Side chains at the interface of a minibinder and acyl-coenzyme A thioesterase 13

The target was acyl-coenzyme A thioesterase 13 from Panagrolaimidae, and the sequence used may represent a single domain of it. The binding site spanned a helix near the N terminus and the neighbouring strands and loops, mixing hydrophobic side chains with several glutamates.

Target sequence: MAEDGNSSSNDYFEYLVESINRLQGAQNFNRVATALIPVAATEDSVTCELTVANEHCNEKETLHGGQTVALVDIVTARAAGVTIRDMPMVSIDLSTSFMLPVPKGETLIIHATVLKKGRSMVFTECEFRRKSDNKLVCKGKHNIALLPYLKEKNPNIRQF

Starting minibinder, 64 residues: MDMEKEAKKSPKLRSLYNMYLFAKGEYEYAKKTGKKKKEKKLSAKTFKNKMKTVKKVFKKELAK

This is the structural model for those sequences.
């Protein structure tokens, strides 16, 4: 009997692919993130790309600050999600520092990591870089509360 | 199975097909250029495995 040694890197990436795919066709606010492409995942990190299209832009045809914050939220939550599966979560703190503008047509590389898993909290961060020159365009942090009571009460509750 | 044809059936299948094409493009670039990619330390084998993983998820979605 072959023990299929856990393909851990493929397992995390598969989870991320499925998680991003669930955004597709969204009628709620998550529709703003349907252009995300999952690239990599580990037990405590994810990498996604997004090419900036008109719907992501402000009037100057650069990435809207609010769109950036939404991507910080969504991608860091996926980092927490690959680490702690099937656990309902809620945002406690979400912050973003902007360093460079991102013009329409540019591709973002978004790398999010889990900094710490506490008993009731997950602390995450991310960096956005322009794929063309690898320059840092923003840094984000997302502190997330775990809601195990809601999972116990409703085991089928969605994590996100 | 013809992923391009099946991808037309839903937004989810089309998105998975786009993810597959992205991984395929990375694989082909890694094979063609060899090495010296500063920001990427992934081998062509790694990208091939990502193609397989996305295709697996595509098949699961198609079966729904």

At the start, binder helix 2 lay across target I20, N21, Q24 and the strand from I37 to V39, while helix 3 followed the target helix from F13 to E18. Each mutant was compared with the baseline, meaning the best design up to that point. All structures and effects on binding described here were computed, and none was measured.

1. K40→E reversed the charge of a binder loop residue that had no persistent contact with the target. The mutant underperformed the baseline in silico by a wide margin, and no reliable bound arrangement was predicted. Direct contacts did not explain the loss, and K40 was kept.

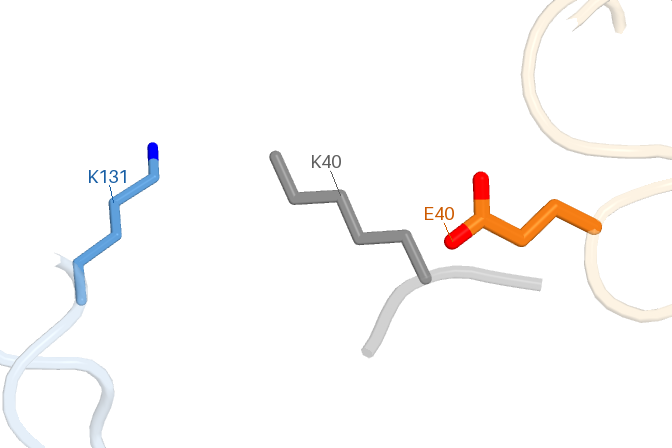
K40→E overlaid on the baseline pose near target K131, with the old side chain in gray, the new one in orange and target residues in blue. Here and below, any dashes link polar atoms that lie close in one sampled model; the text goes by what most predictions agree on, which may be fewer bonds.

2. K37→Y replaced another binder loop lysine that lacked a steady partner. In silico, this mutant far outperformed the starting design and became the baseline. Y37 lay against target V39 and E49 and hydrogen-bonded to E49. Nearby, binder K38 gained contacts with target I109 and the K131 backbone, and binder E39 formed a hydrogen bond to target N134. The tyrosine probably anchored the loop by offering a ring to the valine and a hydroxyl to the glutamate.

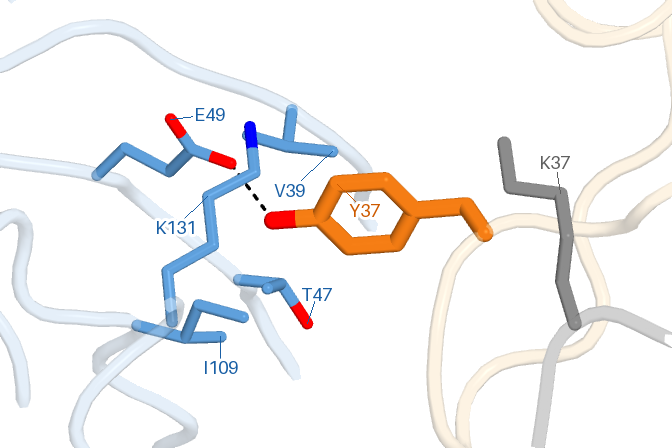
K37→Y, with the earlier binder overlaid on the new pose, beside target V39, T47, E49, I109 and K131.

3. F22→Y added a hydroxyl to a helix 2 ring that rested on target I37, V39 and E49. Computed performance was essentially unchanged, so F22 stayed. Y22 preserved those contacts and added a hydrogen bond to E49. That bond may have done little more than repay the cost of taking both polar groups out of water.

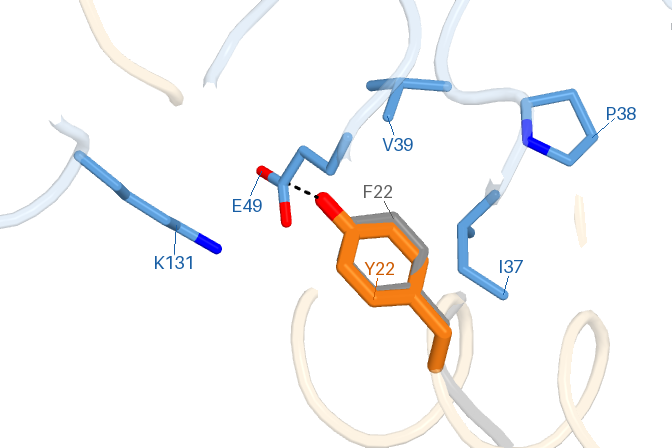
F22→Y among target I37, P38, V39, E49 and K131.

4. K40→I put a branched hydrophobic side chain in the binder loop, where the lysine now touched target H111. The mutant heavily underperformed in silico and could not be placed on the target with confidence. Since glutamate had also fared poorly, the positive charge or flexibility of lysine may have mattered to this loop.

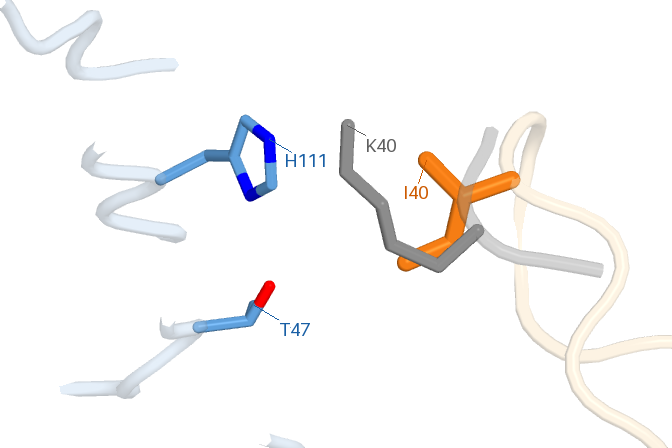
K40→I superimposed on the baseline pose near target T47 and H111.

5. S15→A removed the hydroxyl from a helix 2 serine that touched and hydrogen-bonded to target Q24. This mutant ran level with the baseline in silico and was not adopted. A15 still touched Q24, while the binder loop lost its hydrogen bonds to target K131 and N134 and brought L42 against target A40. The serine's hydrogen bond appeared dispensable.

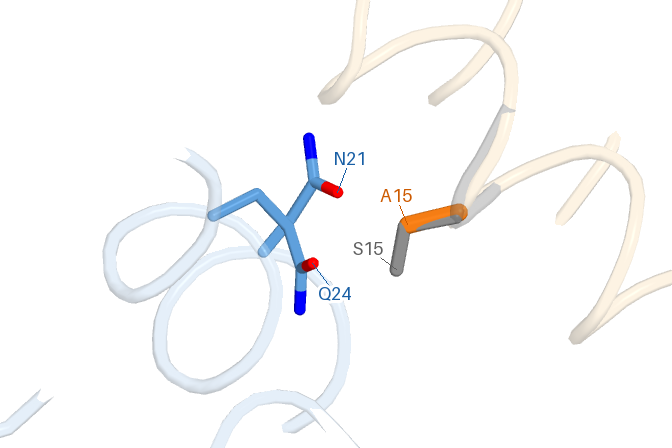
S15→A next to target N21 and Q24.

6. V57→R introduced a long, charged side chain in helix 3, where valine sat against target E14, V17 and E18. The result was severe underperformance in silico, with no dependable model of the complex. Although the glutamates offered complementary charge, arginine was probably too large for the space between the helices.

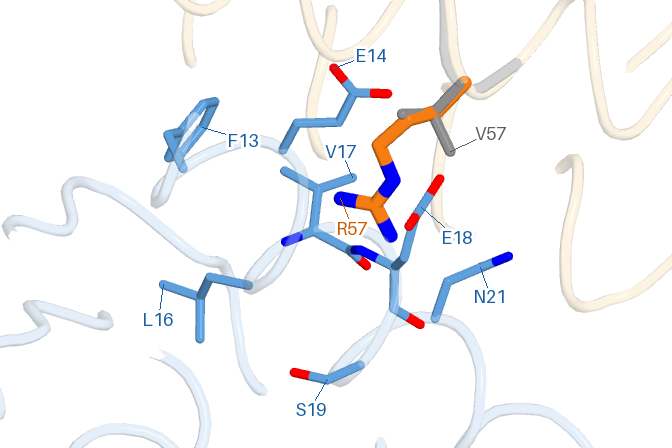
V57→R overlaid on the baseline pose, facing target residues including F13, E14, V17, E18 and N21.

7. L16→A shortened the helix 2 side chain that leaned on target N21. The mutant underperformed sharply in silico, and its position on the target was uncertain. Leucine likely supplied nonpolar bulk that a methyl group could not replace, whether against the target or within the binder.

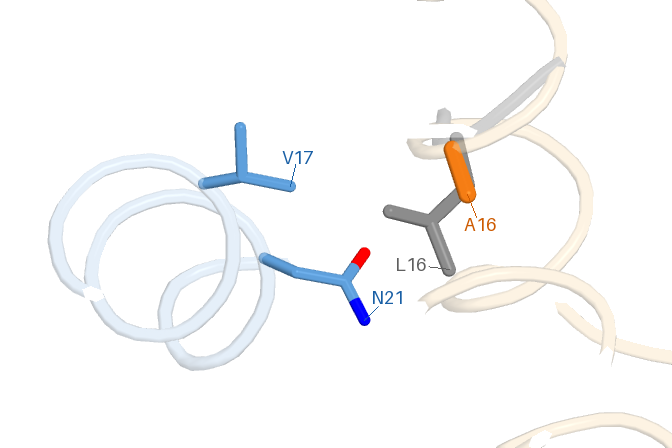
L16→A on the baseline pose with target V17 and N21.

8. F22→L exchanged the binder ring covering target I37, V39 and E49 for an aliphatic side chain. In silico it greatly underperformed the baseline, yielding no trustworthy bound structure. Because tyrosine had been tolerated, the position seemed to need a broad aromatic surface, beyond hydrophobicity alone.

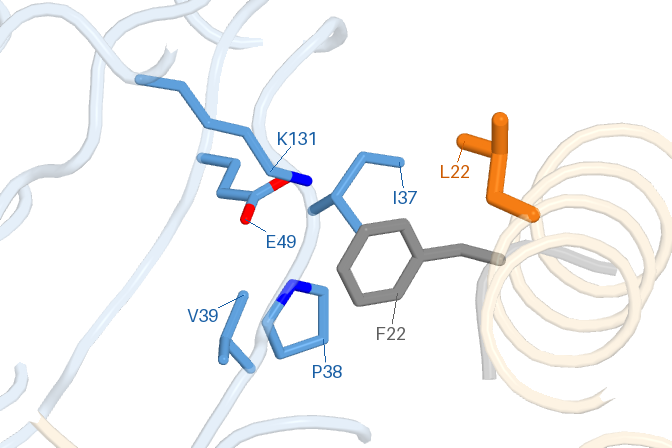
F22→L beside target I37, P38, V39, E49 and K131.

9. K50→I altered a helix 3 lysine that contacted target F13, V39 and A40 and hydrogen-bonded to the V39 backbone. The mutant underperformed in silico. I50 retained only the F13 contact, and binder V54 lost its own contact with F13. Isoleucine has no side-chain hydrogen-bond donor, so losing the link to the strand was a plausible cause.

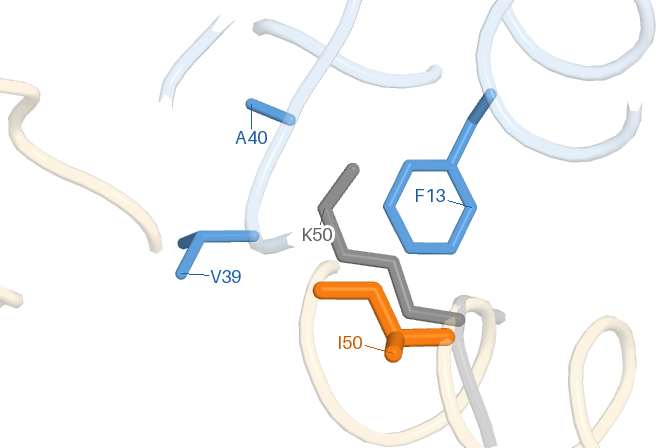
K50→I near target F13, V39 and A40.

10. L16→Q placed a polar amide where the binder leucine met target N21. This mutant underperformed by a large margin in silico, and no convincing placement emerged. Glutamine is roughly as large as leucine, which suggested that nonpolar character or shape mattered along with size.

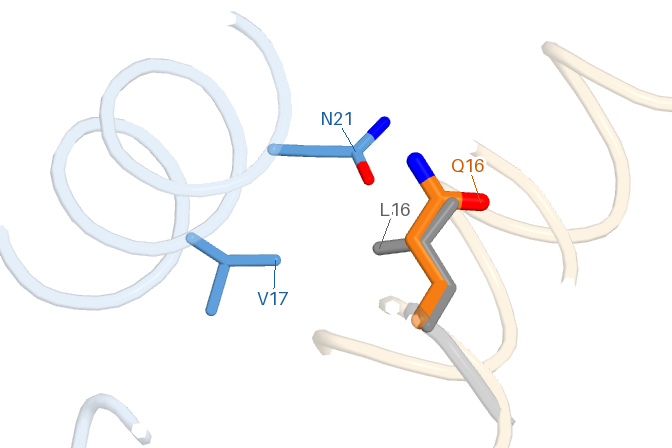
L16→Q superimposed on the baseline pose beside target V17 and N21.

11. L16→S swapped the same leucine, against target N21, for a small hydroxyl-bearing residue. The mutant strongly underperformed in silico. Binder S16 and S15 both hydrogen-bonded to N21, and binder P11 reached target Q24 and G25, while binder V57 lost touch with target E14. As with alanine and glutamine, the missing leucine bulk was the likely problem, and new polar contacts did not make up for it.

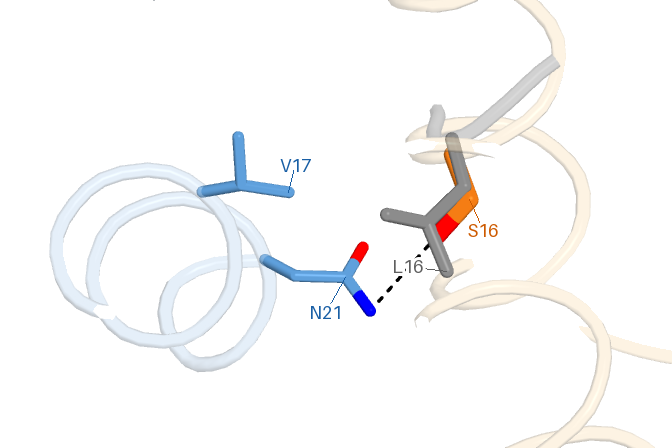
L16→S with target V17 and N21.

12. E26→S removed a helix 2 carboxylate that formed a salt bridge with target K131 but also lay close to the like-charged target E49. The mutant matched the baseline in silico, and E26 was retained. S26 had no lasting contact with the target. Giving up an attraction and a repulsion together may have left the balance about even.

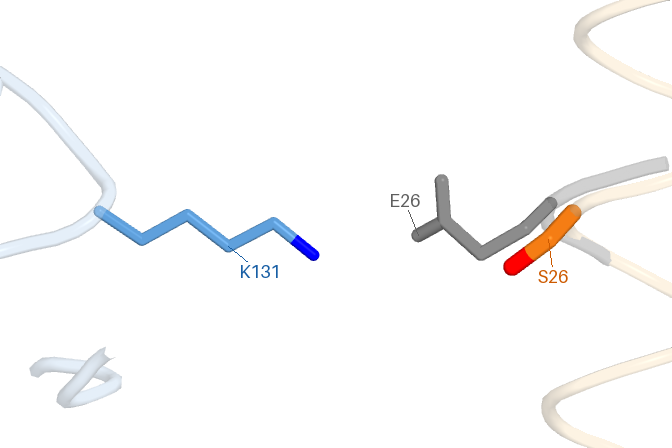
E26→S near target K131.

13. E26→D shortened that binder side chain, between target K131 and E49, while conserving its charge. It underperformed drastically in silico, leaving the bound arrangement unresolved. A lost salt bridge could not by itself explain this, since serine had been tolerated. Aspartate may have held its charge in a less suitable place or destabilized the helix.

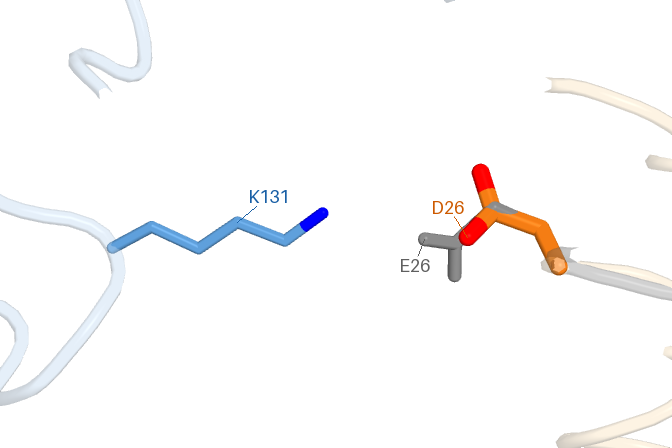
E26→D overlaid on the baseline pose near target K131.

14. K50→N put a short, neutral amide in place of the binder lysine that touched target F13, V39 and A40 and bonded to the V39 backbone. This mutant outperformed the baseline in silico and replaced it. N50 kept both the F13 contact and the backbone hydrogen bond, while binder Y37 gained a contact with target I109 and binder L42 with target A40. A compact donor probably let the loop settle closer while preserving the bond that isoleucine could not make.

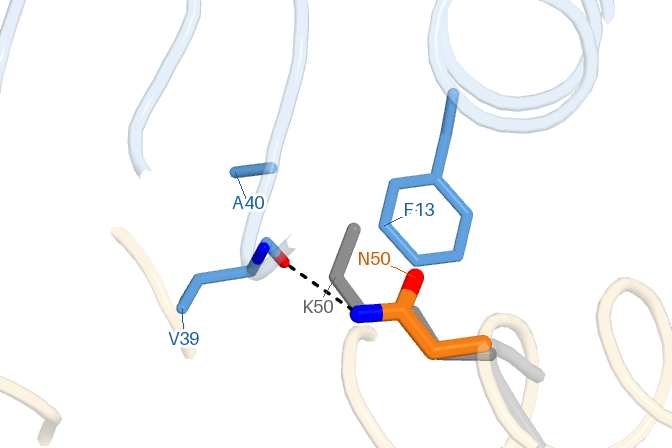
K50→N beside target F13, V39 and A40.

15. F47→Y added a hydroxyl to a helix 3 phenylalanine in contact with target V39. Against the new baseline, the mutant underperformed in silico. Y47 only grazed V39, and binder V54 came away from target F13. The hydroxyl may have been hard to accommodate, shifting the helix.

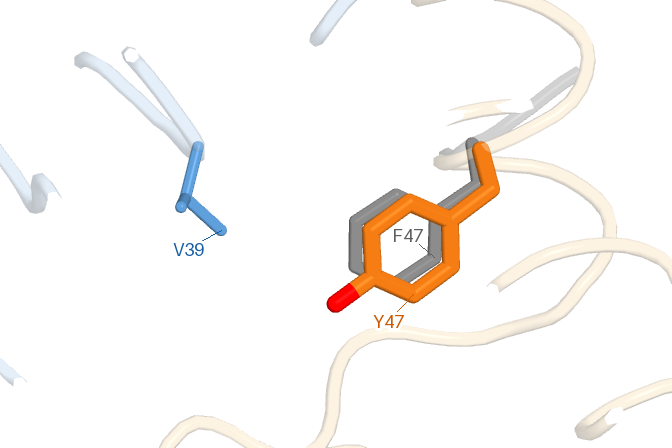
F47→Y next to target V39.

16. T53→I enlarged a helix 3 residue that lay against target F13 and E14. Performance in silico was about the same, so T53 remained. I53 kept both partners and also reached target N10, to which binder N49 formed a hydrogen bond. These additions at the edge of the site were perhaps too exposed to contribute much.

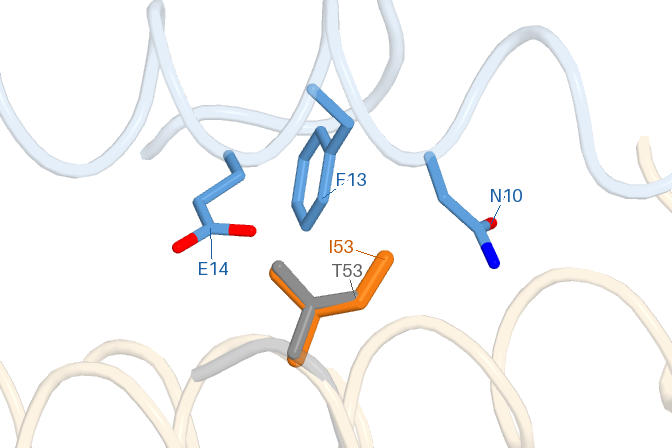
T53→I with target N10, F13 and E14.

The best design overall carried K37→Y/K50→N. It far outperformed the starting design in silico, and its interface was predicted with confidence.

Final sequence: MDMEKEAKKSPKLRSLYNMYLFAKGEYEYAKKTGKKYKEKKLSAKTFKNNMKTVKKVFKKELAK

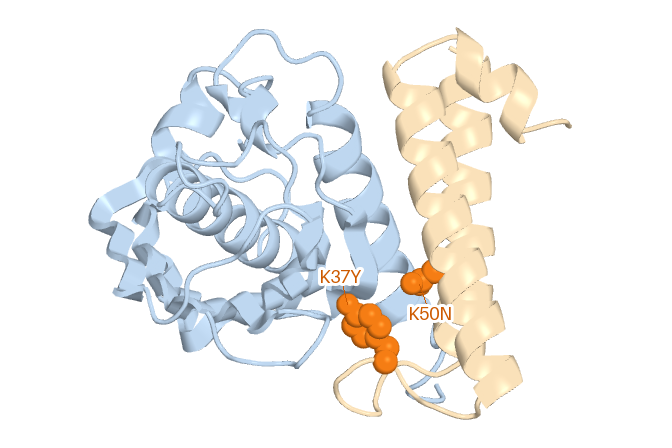
The whole final complex, with the target in pale blue, the binder in pale orange and the side chains changed by K37→Y/K50→N as orange spheres.

For this target, the predictions favored a binder that covered both the helix and the strands around V39. On the strands, that meant an aromatic ring at binder position 22, phenylalanine at 47, and a tyrosine at 37 able to hydrogen-bond to target E49. Position 50 did best with a compact donor to the target V39 backbone. Along the target helix, the predictions favored leucine at binder position 16 and a small hydrophobic residue, valine, at 57. Binder K56 and K60 formed salt bridges to that helix's glutamates, although neither was varied.

Binder positions 15, 26 and 53 accepted alanine, serine and isoleucine, respectively, without predicted gain. The predictions disfavored small or polar residues at 16, leucine at 22, aspartate at 26, glutamate or isoleucine in place of K40, tyrosine at 47, isoleucine at 50 and arginine at 57. Overall, they favored preserving close nonpolar packing over trading it for extra hydrogen bonds or charge.